Side-chain variants of a minibinder against a putative ester cyclase

The target was a putative ester cyclase from Mycobacteriales.

Target sequence: MNDNVEARLVQRAVAALNGGDIDAYLEAFALDCLRWVSGLDVPFTVPDIRENLSQLFAAFDRLQLHEDLLFGGDGHVCARWTLSGIHTGEYGGIAPTHREIAVETCEVYTFTGGKVTECHVYGETMSLFNQLSGSTHD

Starting binder sequence: SKEELIKELEATIKEAEDLIKQIEEVKEALKKDPNDEDLNEKYHKLRFQLFIADIMIEILREKIKRA

The predicted pose of the binder on its target:
């Protein structure tokens, strides 16, 4: 099922990210790529994505994106990820809690000319903050 | 309590409004000095802070709805 070239590109990019190499991850993205987070009106540019990832890596030890499902077709890759890590640094104004997180997301990557030009993200941020606050999530 | 959640929501909205003002100020400064490393760093950090505030507003609205 992962014979799709674009799916393999996403997998390699995430492998680089899981090794802590944000710049290698971002090489999969066009310079003018926009990342849309569901529920938010303003997309993120590549420098915004870099800053956001830097904040995550600074705040969480053993940060990893685990592939739950990934497939590609017609210039798109759809993936479900589980983001895991240990909250050891300040994130979004929250002092370290040392809680383990497991945050599920769905991301759809749109390719043009061998690069990701759009990325749409669903379901990540409310779950993260609920897990950091100690709330039971359903 | 619902009253505490509403107060927190109002404070977070005010924080987001202040962040928007700061972002606009940095954008104007960047027009004059586009390659200033400190201004660019400040811009993207403010954008991250606004992203967090927007998510907190959504979380608080959902909690108030359920309260």
């Amino acid at each position: 099922m992962n014979d799709n070239v674009e799916a393999r590109l996403v997998q390699r990019a995430v492998a680089a990210l899981n090794g802590g190499d944000i710049d290698a991850y971002l090489e999969a993205f066009a310079l003018d790529c926009l990342r849309w987070v569901s529920g938010l009106d303003v997309p993120f540019t590549v420098p915004d994505i870099r800053e956001n990832l830097s904040q995550l890596f600074a705040a969480f030890d053993r940060l990893q994106l685990h592939e739950d499902l990934l497939f590609g077709g017609d210039g798109h890759v759809c993936a479900r990820w589980t983001l895991s890590g240990i909250h050891t640094g300040e994130y979004g104004g929250i002092a370290p809690t040392h809680r383990e997180i497991a945050v599920e997301t769905c991301e759809v990557y749109t390719f043009t000319g061998g690069k990701v030009t759009e990325c749409h993200v669903y379901g990540e941020t409310m779950s993260l903050f609920n897990q950091l606050s100690g709330s039971t999530h359903d | 309590s619902k009253e505490e959640l509403i107060k927190e929501l109002e404070a977070t909205i005010k924080e987001a409004e202040d962040l928007i003002k700061q972002i606009e100020e940095v954008k104007e400064a960047l027009k004059k000095d586009p390659n200033d490393e400190d201004l660019n760093e400040k811009y993207h950090k403010l954008r991250f802070q606004l992203f967090i505030a927007d998510i907190m507003i959504e979380i608080l609205r959902e909690k108030i709805k359920r309260a």

All structures and effects on binding described here came from computational prediction, not from experiment.

The swap F48W, in the binder's second helix, was predicted to diminish binding sharply. F48 had rested against target N52, Q55 and Y91, whereas the variant could not be placed reliably, perhaps because the larger ring did not fit this arrangement. The starting sequence remained the working design.

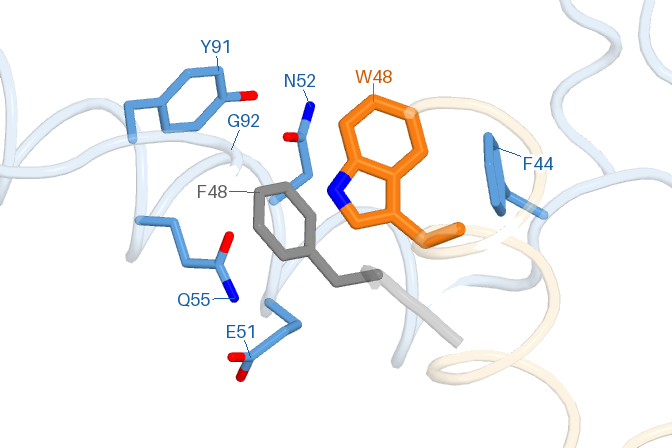
Binder swap F48W near target N52, Q55 and Y91, with the old side chain gray, the new one orange and target residues blue. Here and below, any dashes link polar atoms that lie close in one sampled model; the description keeps to bonds found in a majority of the models.

E41Y, in the same helix, ranked lower and was dropped. Binder E41 had no persistent target contact, yet with tyrosine the binding mode became uncertain. The contacts did not explain why.

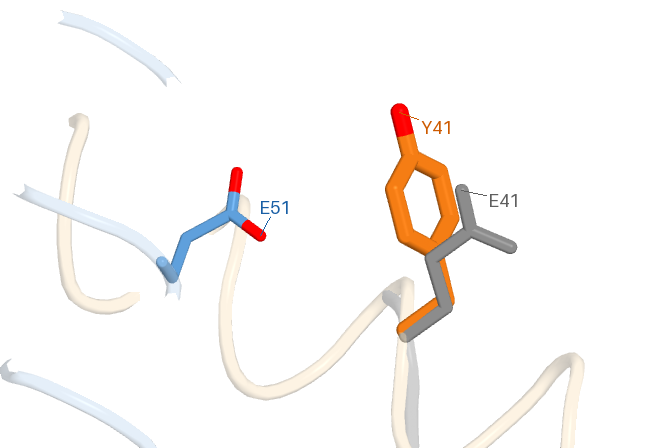
E41Y overlaid on the earlier pose, beside target E51.

With I52K, the binder came out far behind in the prediction. I52 had nestled against target Y91, G92 and F129, and the lysine variant found no well-defined position. Burying a charge on this largely nonpolar patch was probably costly, and isoleucine stayed.

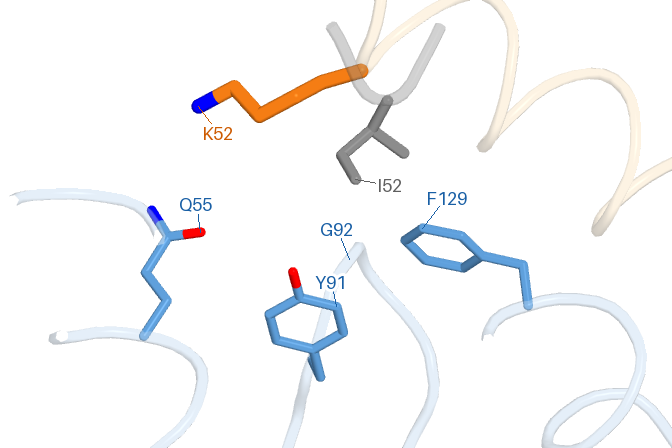
I52K with target Q55, Y91, G92 and F129.

F51Y was expected to leave affinity about the same and was not adopted. Either ring lay against target L40 and F44, suggesting that the hydroxyl was tolerated but added little. Binder R47 also gained a contact with target F44, without evident benefit.

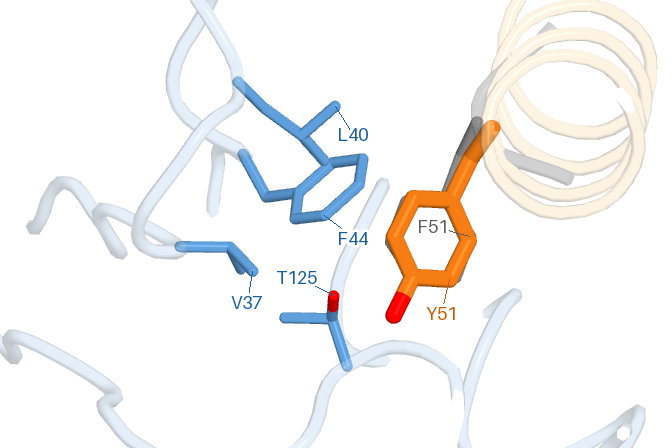
F51Y with target V37, L40, F44 and T125.

H44V ranked level with the working design, which kept its histidine. Valine preserved the packing against target P47 and E51 but lost the hydrogen bond to D48, while binder F48 picked up target E51. That hydrogen bond apparently contributed little, or its loss was offset.

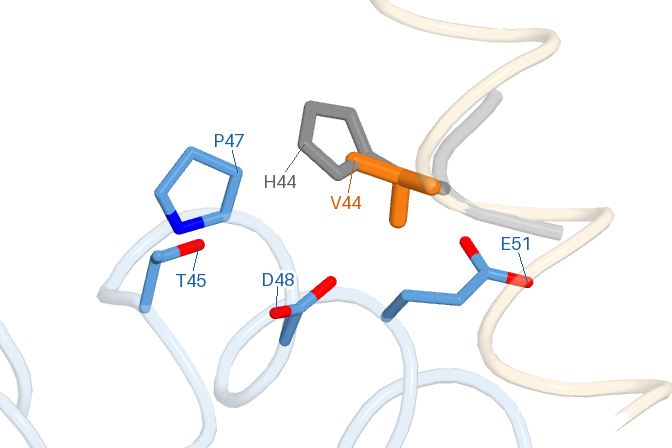
H44V with target P47, D48 and E51.

The prediction was essentially unchanged by I59M, which was set aside. Isoleucine had touched target M126, and the longer methionine reached F129 as well, so wider contact alone did not raise the ranking.

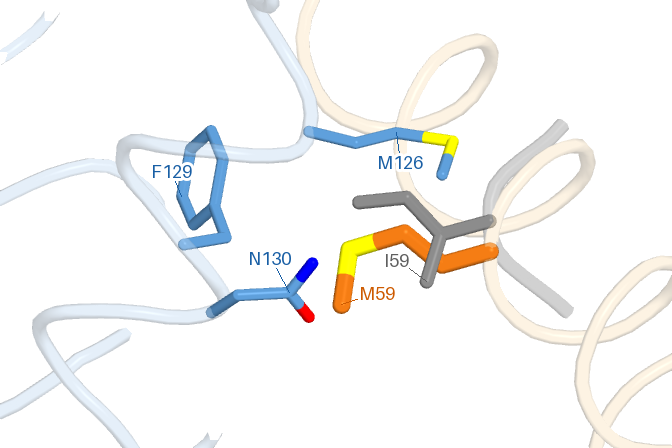
I59M with target M126, F129 and N130.

F48H was expected to reduce affinity and was not kept. The phenylalanine's contacts with target N52, Q55 and Y91 gave way to an uncertain placement. A smaller, more polar ring may have packed less well there.

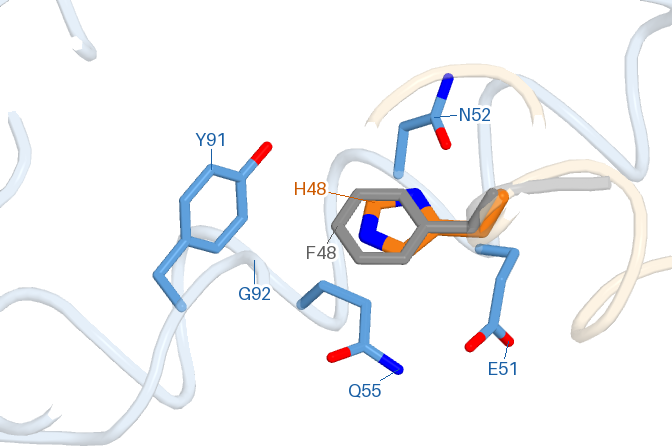
F48H with target N52, Q55 and Y91.

H44R was predicted to boost binding and entered the working design. Histidine had contacted target P47 and E51 and hydrogen-bonded to D48. Arginine instead formed a salt bridge with D48, plausibly helped by its reach and dependable positive charge. The binder also shifted on the target. Its R47 left the target's P43 backbone and D48 to pair with D41 and lie against V42, its F48 lost target N52, and its E41 approached the like-charged target E51.

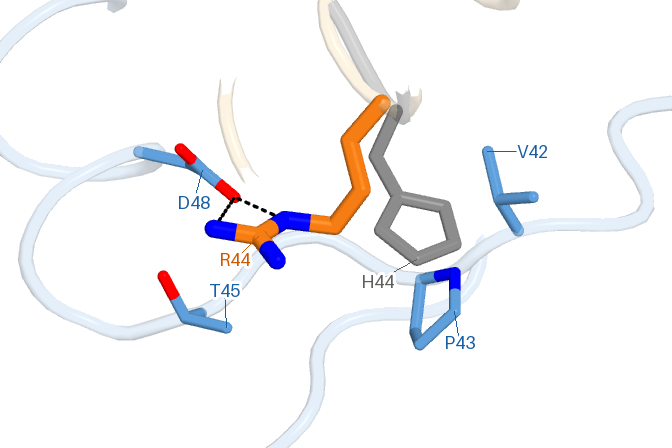
H44R with target V42, P43, T45 and D48, the old binder overlaid on the new pose.

F48W, made in the working design carrying R44, came out ahead in the prediction and was retained. In the shifted pose, binder F48 lay against target L40 and F44, and tryptophan spanned F44 and T125. The same swap had ranked far lower in the starting design, so the shift had probably moved this position to a surface that could accommodate the broader ring.

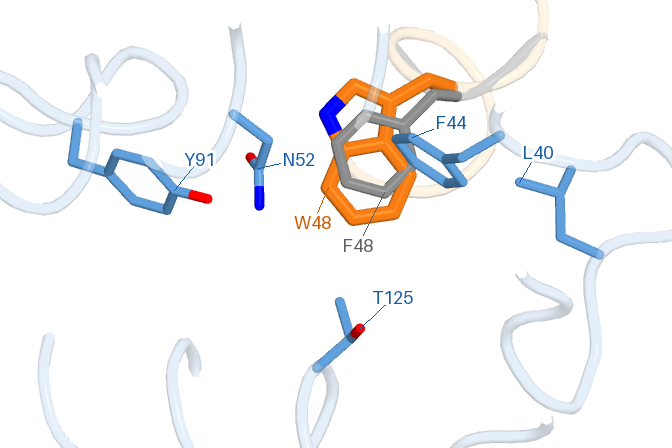
F48W with target L40, F44 and T125.

E8Q, in the binder's first helix, made no appreciable difference to the ranking and was not carried forward. Neither side chain engaged the target consistently, although binder K63 gained a contact with target S133.

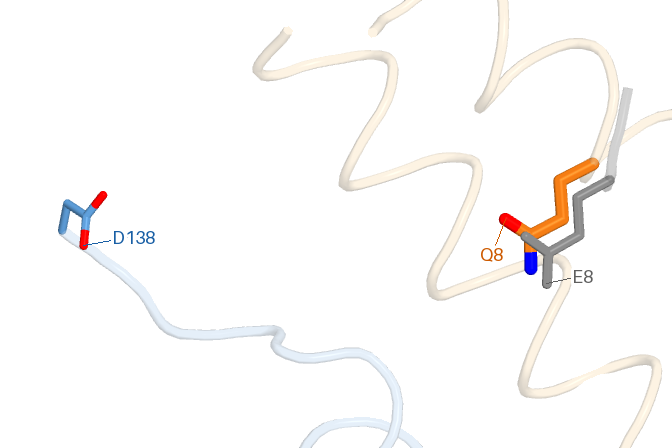
E8Q with target D138.

R47Y was expected to hurt binding severely and was discarded. Arginine had formed a salt bridge with target D41 and leaned on V42, whereas the tyrosine variant had no reliable docking geometry. A neutral ring presumably could not replace the charge pairing with this loop.

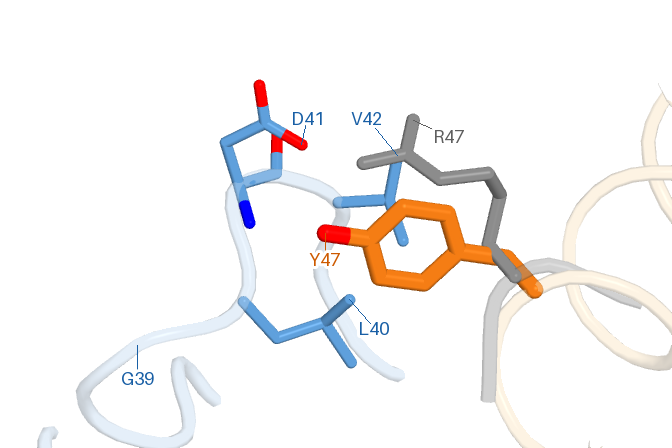
R47Y overlaid on the earlier pose, with target L40, D41 and V42.

R44Y ranked far lower, so arginine stayed. Binder R44 had touched target T45 and paired with D48, and with tyrosine the complex became poorly defined. Together with the histidine and valine results, this suggested that positive charge mattered more here than bulk.

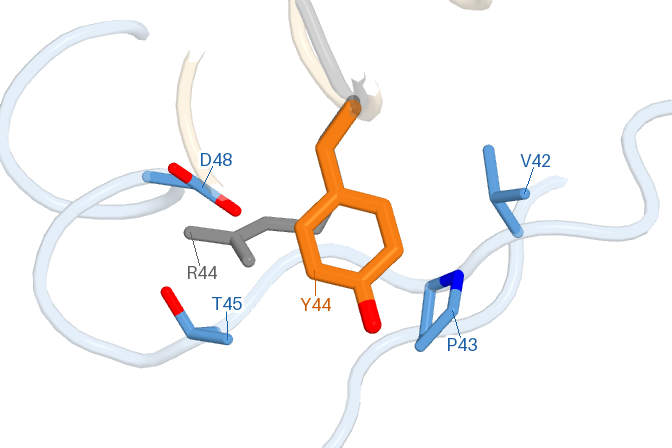
R44Y overlaid on the earlier pose, with target T45 and D48.

For F51W, the prediction was greatly diminished binding, and phenylalanine was kept. Tryptophan preserved the contacts with target V37, G39, L40 and T125 and added a hydrogen bond to the G39 backbone. Meanwhile, binder W48 traded target T125 for L40, and binder R44 gained target P43. The neighboring tryptophans may have crowded each other, but the contacts did not clearly account for so large a drop.

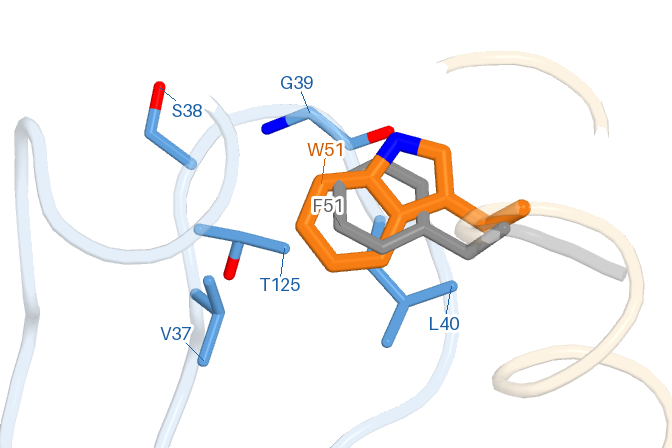
F51W with target V37, G39, L40 and T125.

K45Q came out far behind in the prediction and was rejected. Lysine had formed a salt bridge with target E51, while glutamine only grazed D48. Binder E41 no longer sat close to target E51, but any relief from repulsion apparently failed to make up for the lost ion pair.

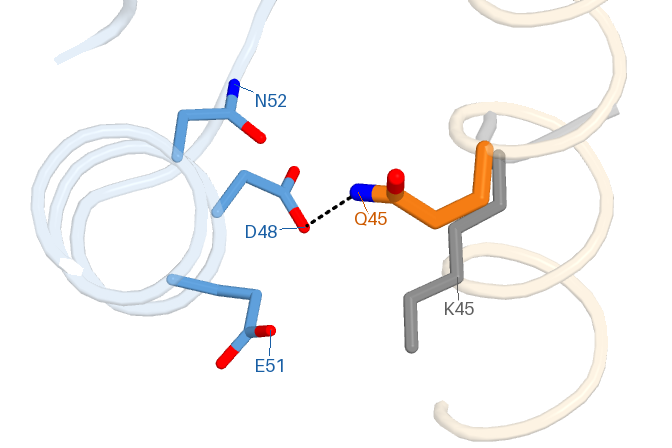
K45Q with target D48, E51 and N52.

E8K was expected neither to help nor to hurt, and the working design stood. Like glutamate, lysine made no lasting target contact, though binder W48 gained target L40. Charge at this first-helix position seemed unimportant.

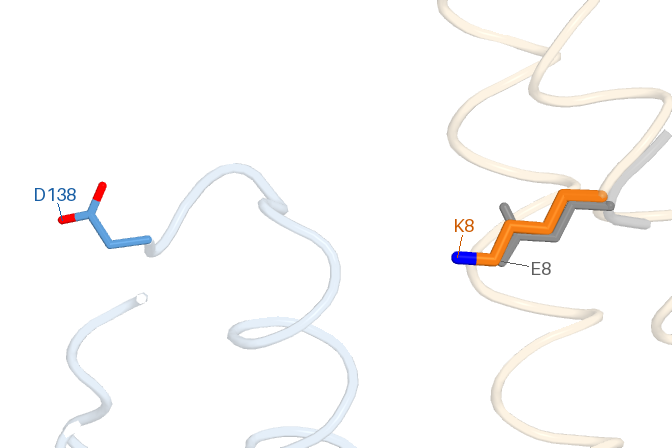
E8K with target D138.

R47K was expected to enhance affinity and joined the working design. Lysine kept both the salt bridge to target D41 and the contact with V42, and binder W48 added target L40. The slimmer cation may have fitted the loop better. However, the same L40 contact had appeared with E8K to no advantage, so the contacts left the gain largely unexplained.

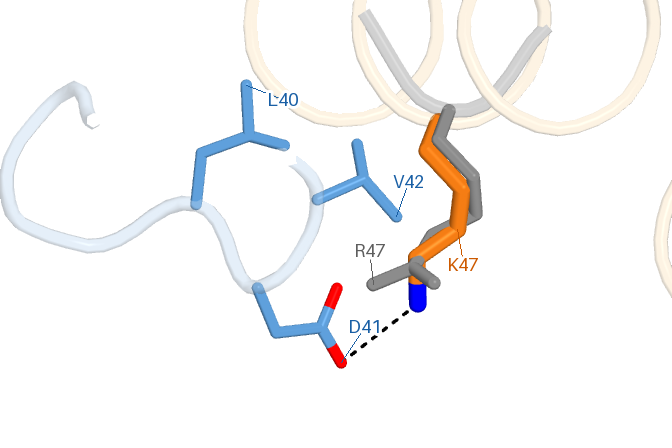
R47K with target L40, D41 and V42.

I55R ranked lower and was not kept. Isoleucine had covered target T125 and M126, but arginine held only M126. Binder W48 also lost target T125, while binder I59 gained target M126. A compact nonpolar side chain probably suited this helical surface better than a long, charged one.

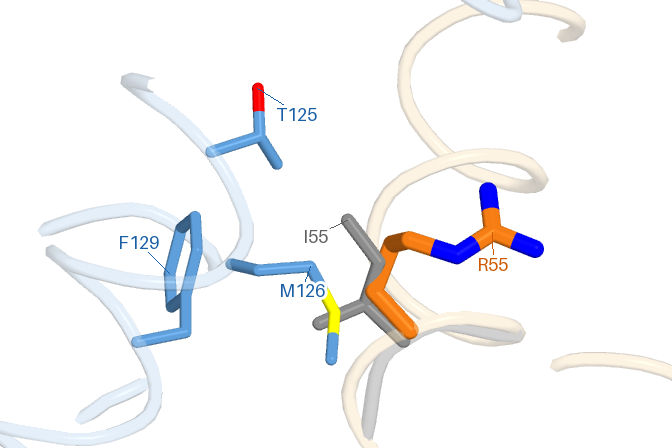
I55R with target T125, M126 and F129.

The best design overall carried H44R, R47K and F48W. It ranked far higher than the start, and its interface was predicted with confidence.

Final binder sequence: SKEELIKELEATIKEAEDLIKQIEEVKEALKKDPNDEDLNEKYRKLKWQLFIADIMIEILREKIKRA

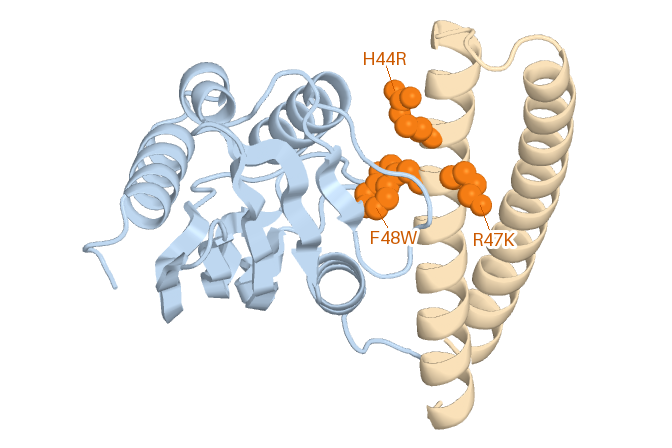
The final complex, with the target pale blue, the binder pale orange and the side chains from H44R, R47K and F48W as orange spheres.

Against this target, the predictions favored a binder whose second helix presented a positive cluster followed by a nonpolar face. Binder R44, K45 and K47 paired with target D48, E51 and D41, respectively, with arginine the best residue tried at 44 and lysine the best at 47. Binder W48 covered target L40, F44 and T125, although tryptophan was favored only after the shift that accompanied R44. Position 51, against target V37, G39, L40 and T125, appeared to prefer a single aromatic ring. Farther along, the binder's nonpolar I52, I55, M56 and I59 lined the target surface around T125, M126 and F129.

The predictions argued against neutral replacements in the positive cluster, positive charges at binder positions 52 and 55, and tryptophan at 51. Histidine at 48 and tyrosine at 41, both tried only in the starting design, were also disfavored.